The starting design was a 74-residue minibinder against a SIMPL domain-containing protein from Erysipelothrix.

Target sequence: MSNKLTIEGLGSVYVTPDMMRFSYELVQDGASYASSFDALKTQYENIVKAFKRVEFNTSLIKTSGIEVSILQPTENQPKMFRCVQRLVFEDNINLTKMSELLDHLRTSDDFNFSLSYFLKDSTKADDDALILAINQATDKAKLIADTSGIRLGHICDMEYMNHSSARPMHRMASADMMGSTMTANDLAVTQSIRISWDIK

Starting binder: MRFVTPQGDVEIVVDVRNVEEDGEPYALVEVDIEDPENALSRSYRVDVEHASLLTFAQIFALVNRAFQDFLASN

Computed backbone of the complex, before any changes:
Amino acid sequence: MSNKLTIEGLGSVYVTPDMMRFSYELVQDGASYASSFDALKTQYENIVKAFKRVEFNTSLIKTSGIEVSILQPTENQPKMFRCVQRLVFEDNINLTKMSELLDHLRTSDDFNFSLSYFLKDSTKADDDALILAINQATDKAKLIADTSGIRLGHICDMEYMNHSSARPMHRMASADMMGSTMTANDLAVTQSIRISWDIK
Amino acid sequence: MRFVTPQGDVEIVVDVRNVEEDGEPYALVEVDIEDPENALSRSYRVDVEHASLLTFAQIFALVNRAFQDFLASN
Repeated sequence: MSNKLTIEGLGSVYVTPDMMRFSYELVQDGASYASSFDALKTQYENIVKAFKRVEFNTSLIKTSGIEVSILQPTENQPKMFRCVQRLVFEDNINLTKMSELLDHLRTSDDFNFSLSYFLKDSTKADDDALILAINQATDKAKLIADTSGIRLGHICDMEYMNHSSARPMHRMASADMMGSTMTANDLAVTQSIRISWDIK
Repeated sequence: MRFVTPQGDVEIVVDVRNVEEDGEPYALVEVDIEDPENALSRSYRVDVEHASLLTFAQIFALVNRAFQDFLASN
């Protein structure tokens, strides 16, 4: 008979995200480095103008360094220089402004971006989920011990991997919500812990 | 037009394009959703002359609909 009872507890809390992250990759090809770089700079300036037009705070825009590569000639195109820069914008969720921004930025066939939602500070949700995980493990251990006629002793081991995840959850939708605005899904924040007790 | 809107370990890819069928134009919004264990695809026809007439608010309403289906089935 084992001298330990080991239980993995799981806890989840449900939260509404409060932040959005917009990511976009600027790409310009040119016959020379200078021309592709100048085109990239113009593209960036036009994007900033669109942010200002819809009244986003442009100081929240963050950019990567510019990467340059050479595109070898193809059947239809000579040797080209490619400049690439990544743009990230994080702000409080405002999907009305975001949809207006996207309507101003879009092109017919070449518009690629990412938009995701998150918590500015996930500490409380992570901690609350962890408390639930510990309680679930403890309750399960008591249930097993009581049912088996085993005496549950002290905690003798505890493994916390500090691995959290947040997962969008299903919500009830209404016809008004489906037809009126963009919305962001709630998140299920999950924590786990492995606890061992001495048993007799 | 194509874009990605990831949610944690769930990837959502959206493709919006023009289609003409028997002389009738419409926009086709295709939504592909997957995580490490599951996948779902949905296609939505919108009767408009050109896909550029769809606003992003309209596109995201369809994306949210597909995403709710994904979450409900998994």

The binder's first strand paired with the target backbone at F113 and L115, and the following loop reached target Y117 and P168. Along the binder's first helix, F56 and F60 sat around target L102 and F113, while F67, Q68 and L71 met the area around target P168, H170 and N185. None of this was measured: the structures and binding outcomes are all predictions.

The first design carried A61V, at a helix position where alanine only grazed target M178. Against the starting binder, it lost heavily on predicted affinity. No reliable bound arrangement emerged, but a plausible explanation is that valine's branched side chain crowded the site or suited the helix poorly.

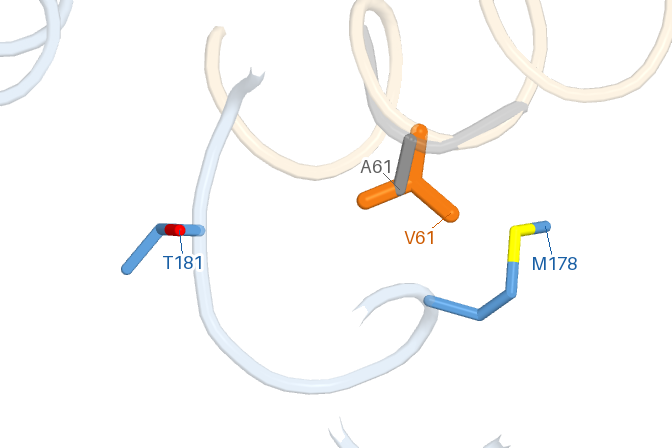
A61V laid onto the starting pose near target M178 and T181, with the old side chain gray, the new one orange and target residues blue. The close-ups each come from a single predicted structure, whose polar contacts are dashed; some don't hold up in repeat predictions, and the text doesn't count them.

F67T replaced a helix phenylalanine that rested against target P168 and N185. If I had to sum up the prediction, it'd be much worse. The variant could not be placed on the target with confidence. Small, polar threonine probably could not cover the surface that the ring had.

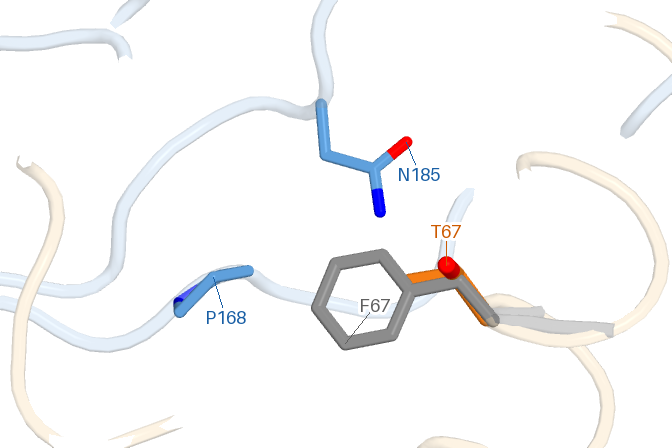
F67T overlaid on the starting pose, beside target P168 and N185.

G8Y changed a loop glycine that lightly brushed target A166. With this mutation, recognition of the target was predicted to deteriorate sharply. There was no dependable complex to inspect, though the loop may have needed glycine's backbone freedom or lacked room for a ring.

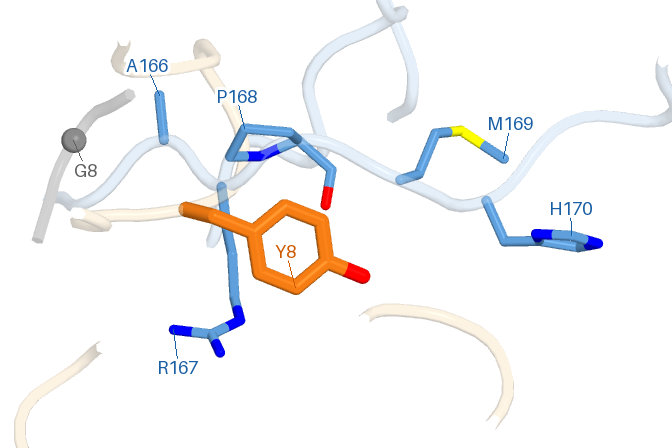
G8Y overlaid on the starting pose, alongside target A166 through H170.

Q7N and Q68A came together. Binder Q7 had leaned on target Y117 and P168, while Q68 in the helix hydrogen-bonded to target H170, N185 and the R171 backbone. Predicted binding went down a long way, and the binder's placement became uncertain. Losing the Q68 amide is a reasonable suspect, but neither mutation was tested alone.

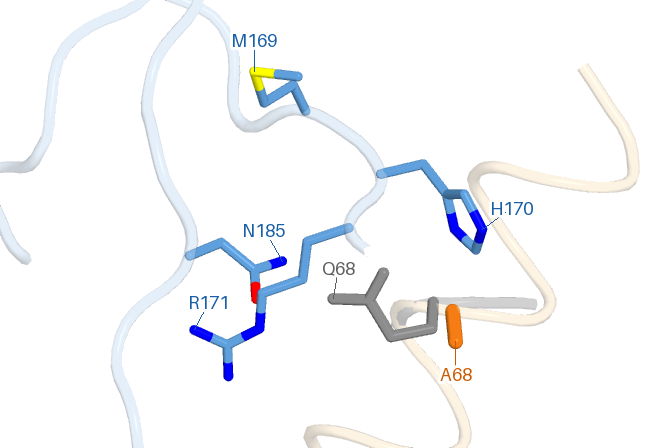
Q68A overlaid on the starting pose, with target M169, H170, R171 and N185.

T5I, again on the starting binder, replaced a loop threonine that hydrogen-bonded to the backbone of target L115. In the modelled complex it was strongly affinity-enhancing, and it became the current lead. Isoleucine only skimmed target L115, Y117 and M182, which hardly explains the size of the gain. The binder may have settled differently, since its R2, P6 and L53 gained contacts with target N112, S116 and R106, respectively, while a few helix contacts disappeared.

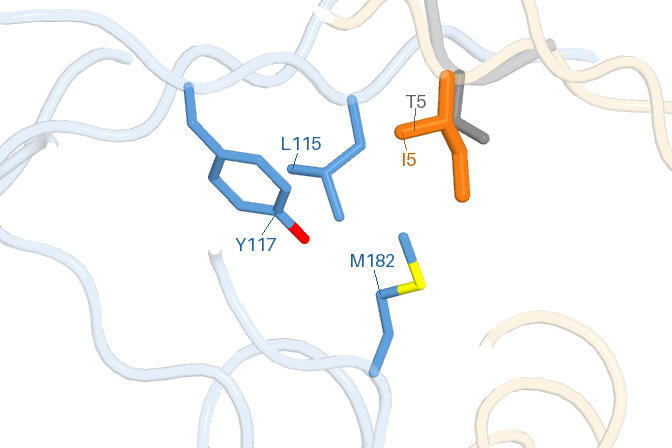
T5I beside target L115, Y117 and M182.

L71F enlarged a helix leucine lying against target P168 and H170. Against the current lead, it lost on predicted affinity. The ring kept both contacts and added target M169, but binder V63 and N64 came away from target M182. Accommodating the ring may have shifted the helix.

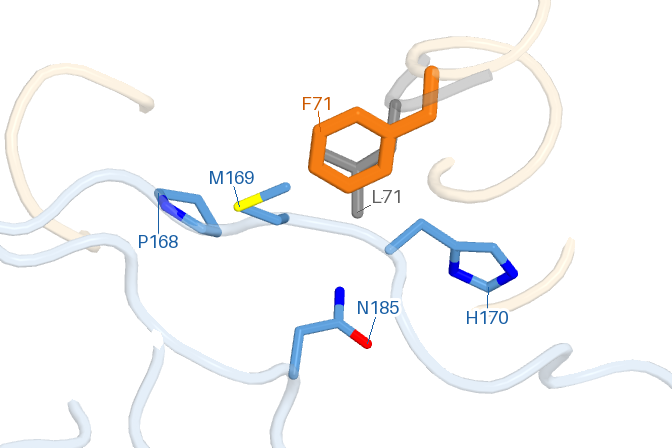
L71F with target P168, M169, H170 and N185.

Q7I changed the loop glutamine resting on target Y117 and P168. In a word, the prediction was better, so the current lead now carried T5I and Q7I. Isoleucine touched the same two residues, and binder N64 regained a hydrogen bond to target T183. A hydrocarbon side chain probably suited the tyrosine and proline rings better than an amide did.

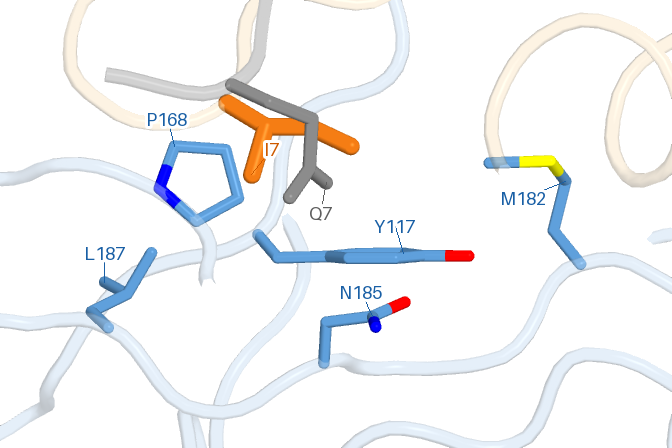
Q7I among target Y117, P168, M182, N185 and L187.

F3L and F56L were made together. Binder F3, in the first strand, touched target F113, and F56 nestled among target S99, L102, D103, R106, F111 and F113. Recognition was predicted to deteriorate severely, with no trustworthy placement of the binder. Two leucines likely underfilled this largely hydrophobic patch, although the blame cannot be divided between them.

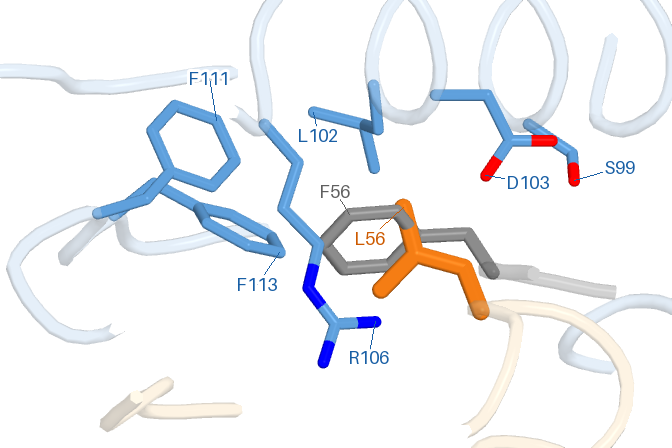
F56L with target S99, L102, D103, R106, F111 and F113.

Another design paired the reversion I5T with N64D. Binder I5 had only glancing contact with target L115. In the helix, N64 lay against target T181 and M182 and hydrogen-bonded to T183 and the M177 backbone. Predicted binding went up, and the current lead now differed from the start by Q7I and N64D. T5 recovered its bond to the target L115 backbone, while D64 kept target T181 and bonded to the M182 backbone. Binder I7 and I12 also reached target M182. Aspartate is a good acceptor for backbone NH groups, which may have helped, but the credit belongs to the pair.

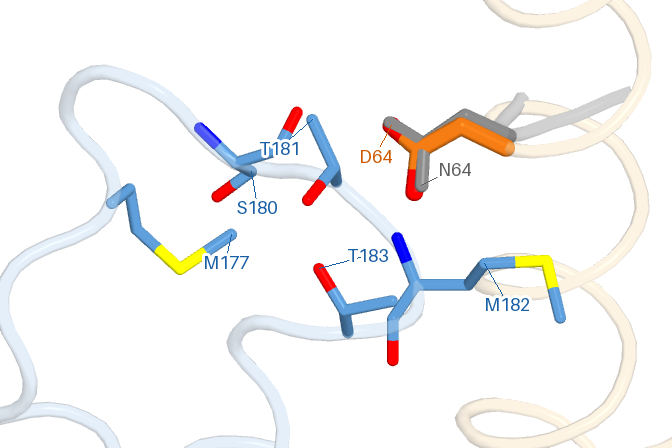
N64D near target M177 and S180 through T183.

P6K replaced a loop proline that sat against target S116. The modelled change was about affinity-neutral and was not kept. K6 formed backbone hydrogen bonds with target L115 and Y117, helped presumably by the NH that proline lacks. Losing proline's rigidity may have offset that gain.

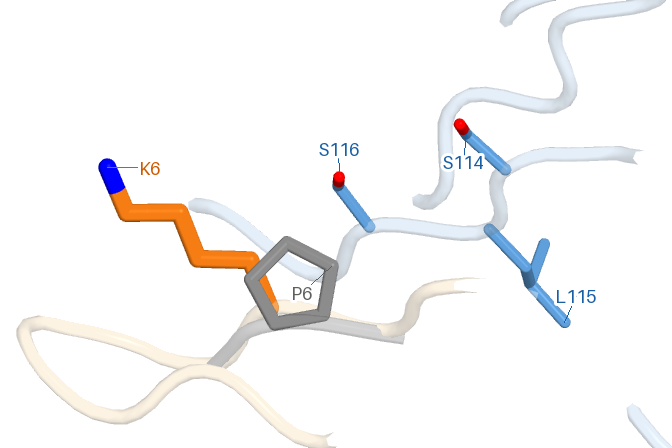
P6K beside target S114, L115 and S116.

L53D put an acid in place of a loop leucine that touched target R106. It roughly tied with the current lead on predicted affinity, so leucine stayed. Aspartate made no lasting target contact despite the nearby positive charge, suggesting that the leucine contact had been worth little.

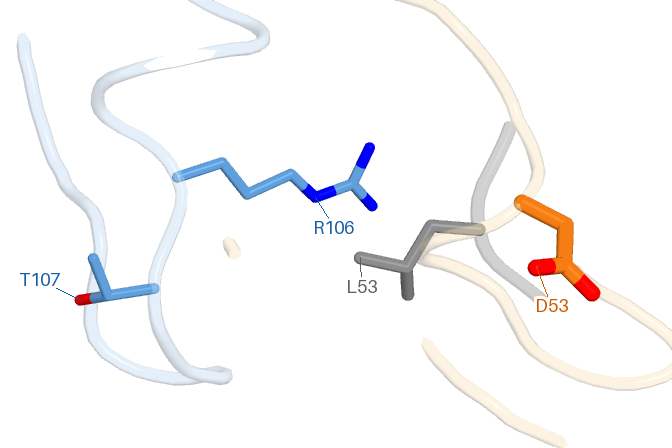
L53D near target R106 and T107.

P6D returned to the proline next to target S116. My one-word summary of the prediction would be neutral, and proline remained. D6 bonded to the backbone of target L115 and Y117 and both touched and hydrogen-bonded to S116. As with lysine, the added bonds may only have paid for a looser loop.

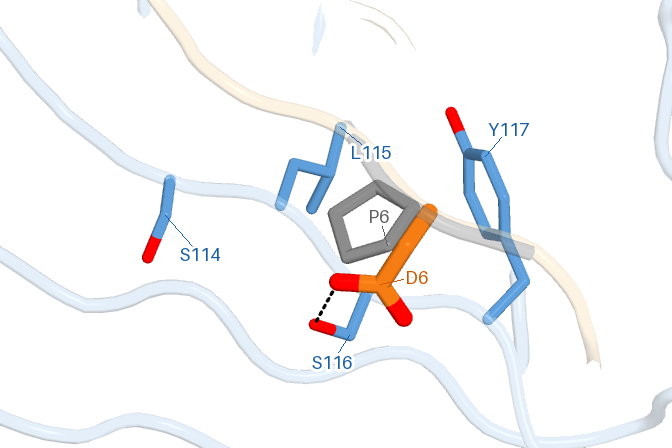
P6D alongside target S114 through Y117.

L71Y swapped out the helix leucine on target P168 and H170. Recognition was expected to deteriorate greatly. Tyrosine kept both contacts and bonded to the target P168 backbone, but binder R2, I7 and D9 lost contacts with target N112, M182 and S165, respectively. Together with L71F, this suggested that a ring here disturbed the wider fit. The cost of partly burying a hydroxyl might explain the larger drop.

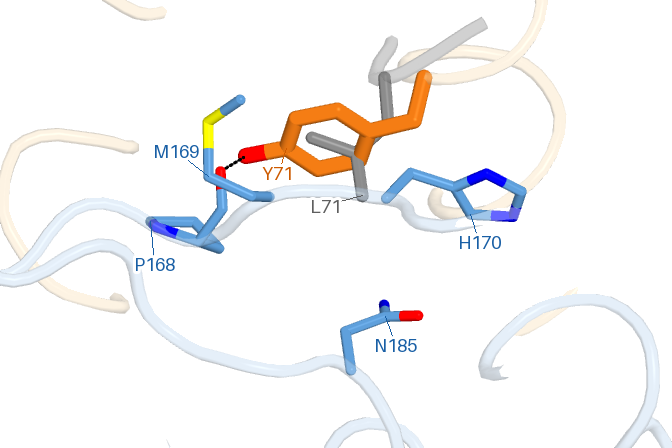
L71Y with target P168, M169, H170 and N185.

L53I changed the branching of the loop side chain against target R106. Predicted binding stayed about where it was, and the current lead stood. Isoleucine kept the same contact, consistent with an undemanding position.

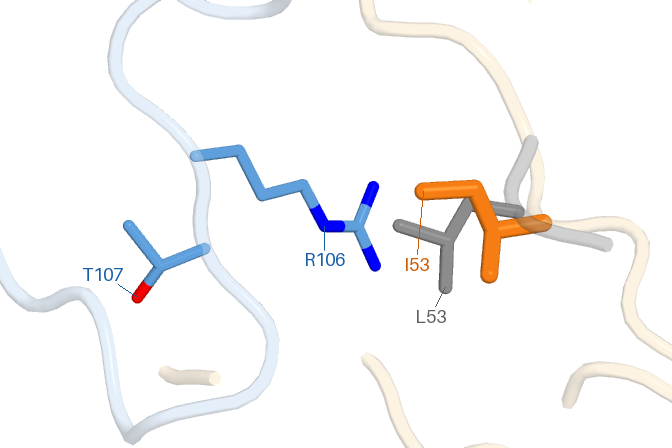
L53I near target R106 and T107.

T5V and P6E altered neighboring loop residues, the first bonded to the target L115 backbone and the second resting on target S116. Together they were computed to be roughly affinity-neutral and were not carried forward. V5 just brushed target L115 and M182, while E6 made the same contacts D6 had. Both mutations may have been harmless, or their effects may have cancelled.

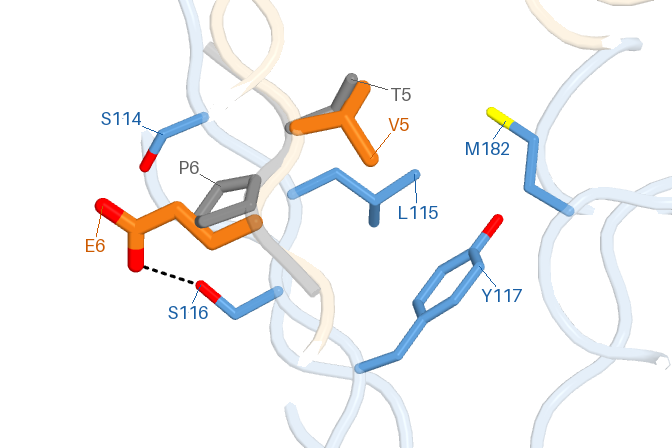
T5V and P6E with target S114 through Y117 and M182.

The best design overall was the starting binder with Q7I and N64D. It was predicted to bind far better than the start, with a confidently modelled interface.

Final sequence: MRFVTPIGDVEIVVDVRNVEEDGEPYALVEVDIEDPENALSRSYRVDVEHASLLTFAQIFALVDRAFQDFLASN

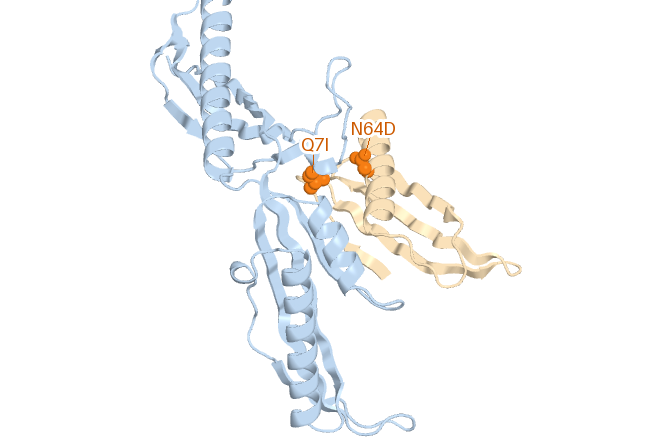
The whole final complex, with the target pale blue, the binder pale orange and the side chains from Q7I and N64D as orange spheres.

For this target, the predictions favor a binder strand paired through V4 with target F113 and L115, backed by hydrophobic packing. Keep aromatic side chains at binder positions 3 and 56, which were tested only as a pair, and at 67. Use a nonpolar residue such as isoleucine at 7, against target Y117, and leucine at 71, against target P168 and H170. The favored polar contacts came from binder T5 and D64, both bonding to target backbone, and Q68, bonding to target N185. Position 5 also accepted branched nonpolar residues, and isoleucine beat threonine in the starting background.

The predictions argue against valine at binder A61, tyrosine at G8, aromatic rings at L71, and shortening positions 7 and 68 together. Binder positions 6 and 53 tolerated every replacement tried, including charged ones, and extra hydrogen bonds at 6 brought no clear gain in predicted affinity.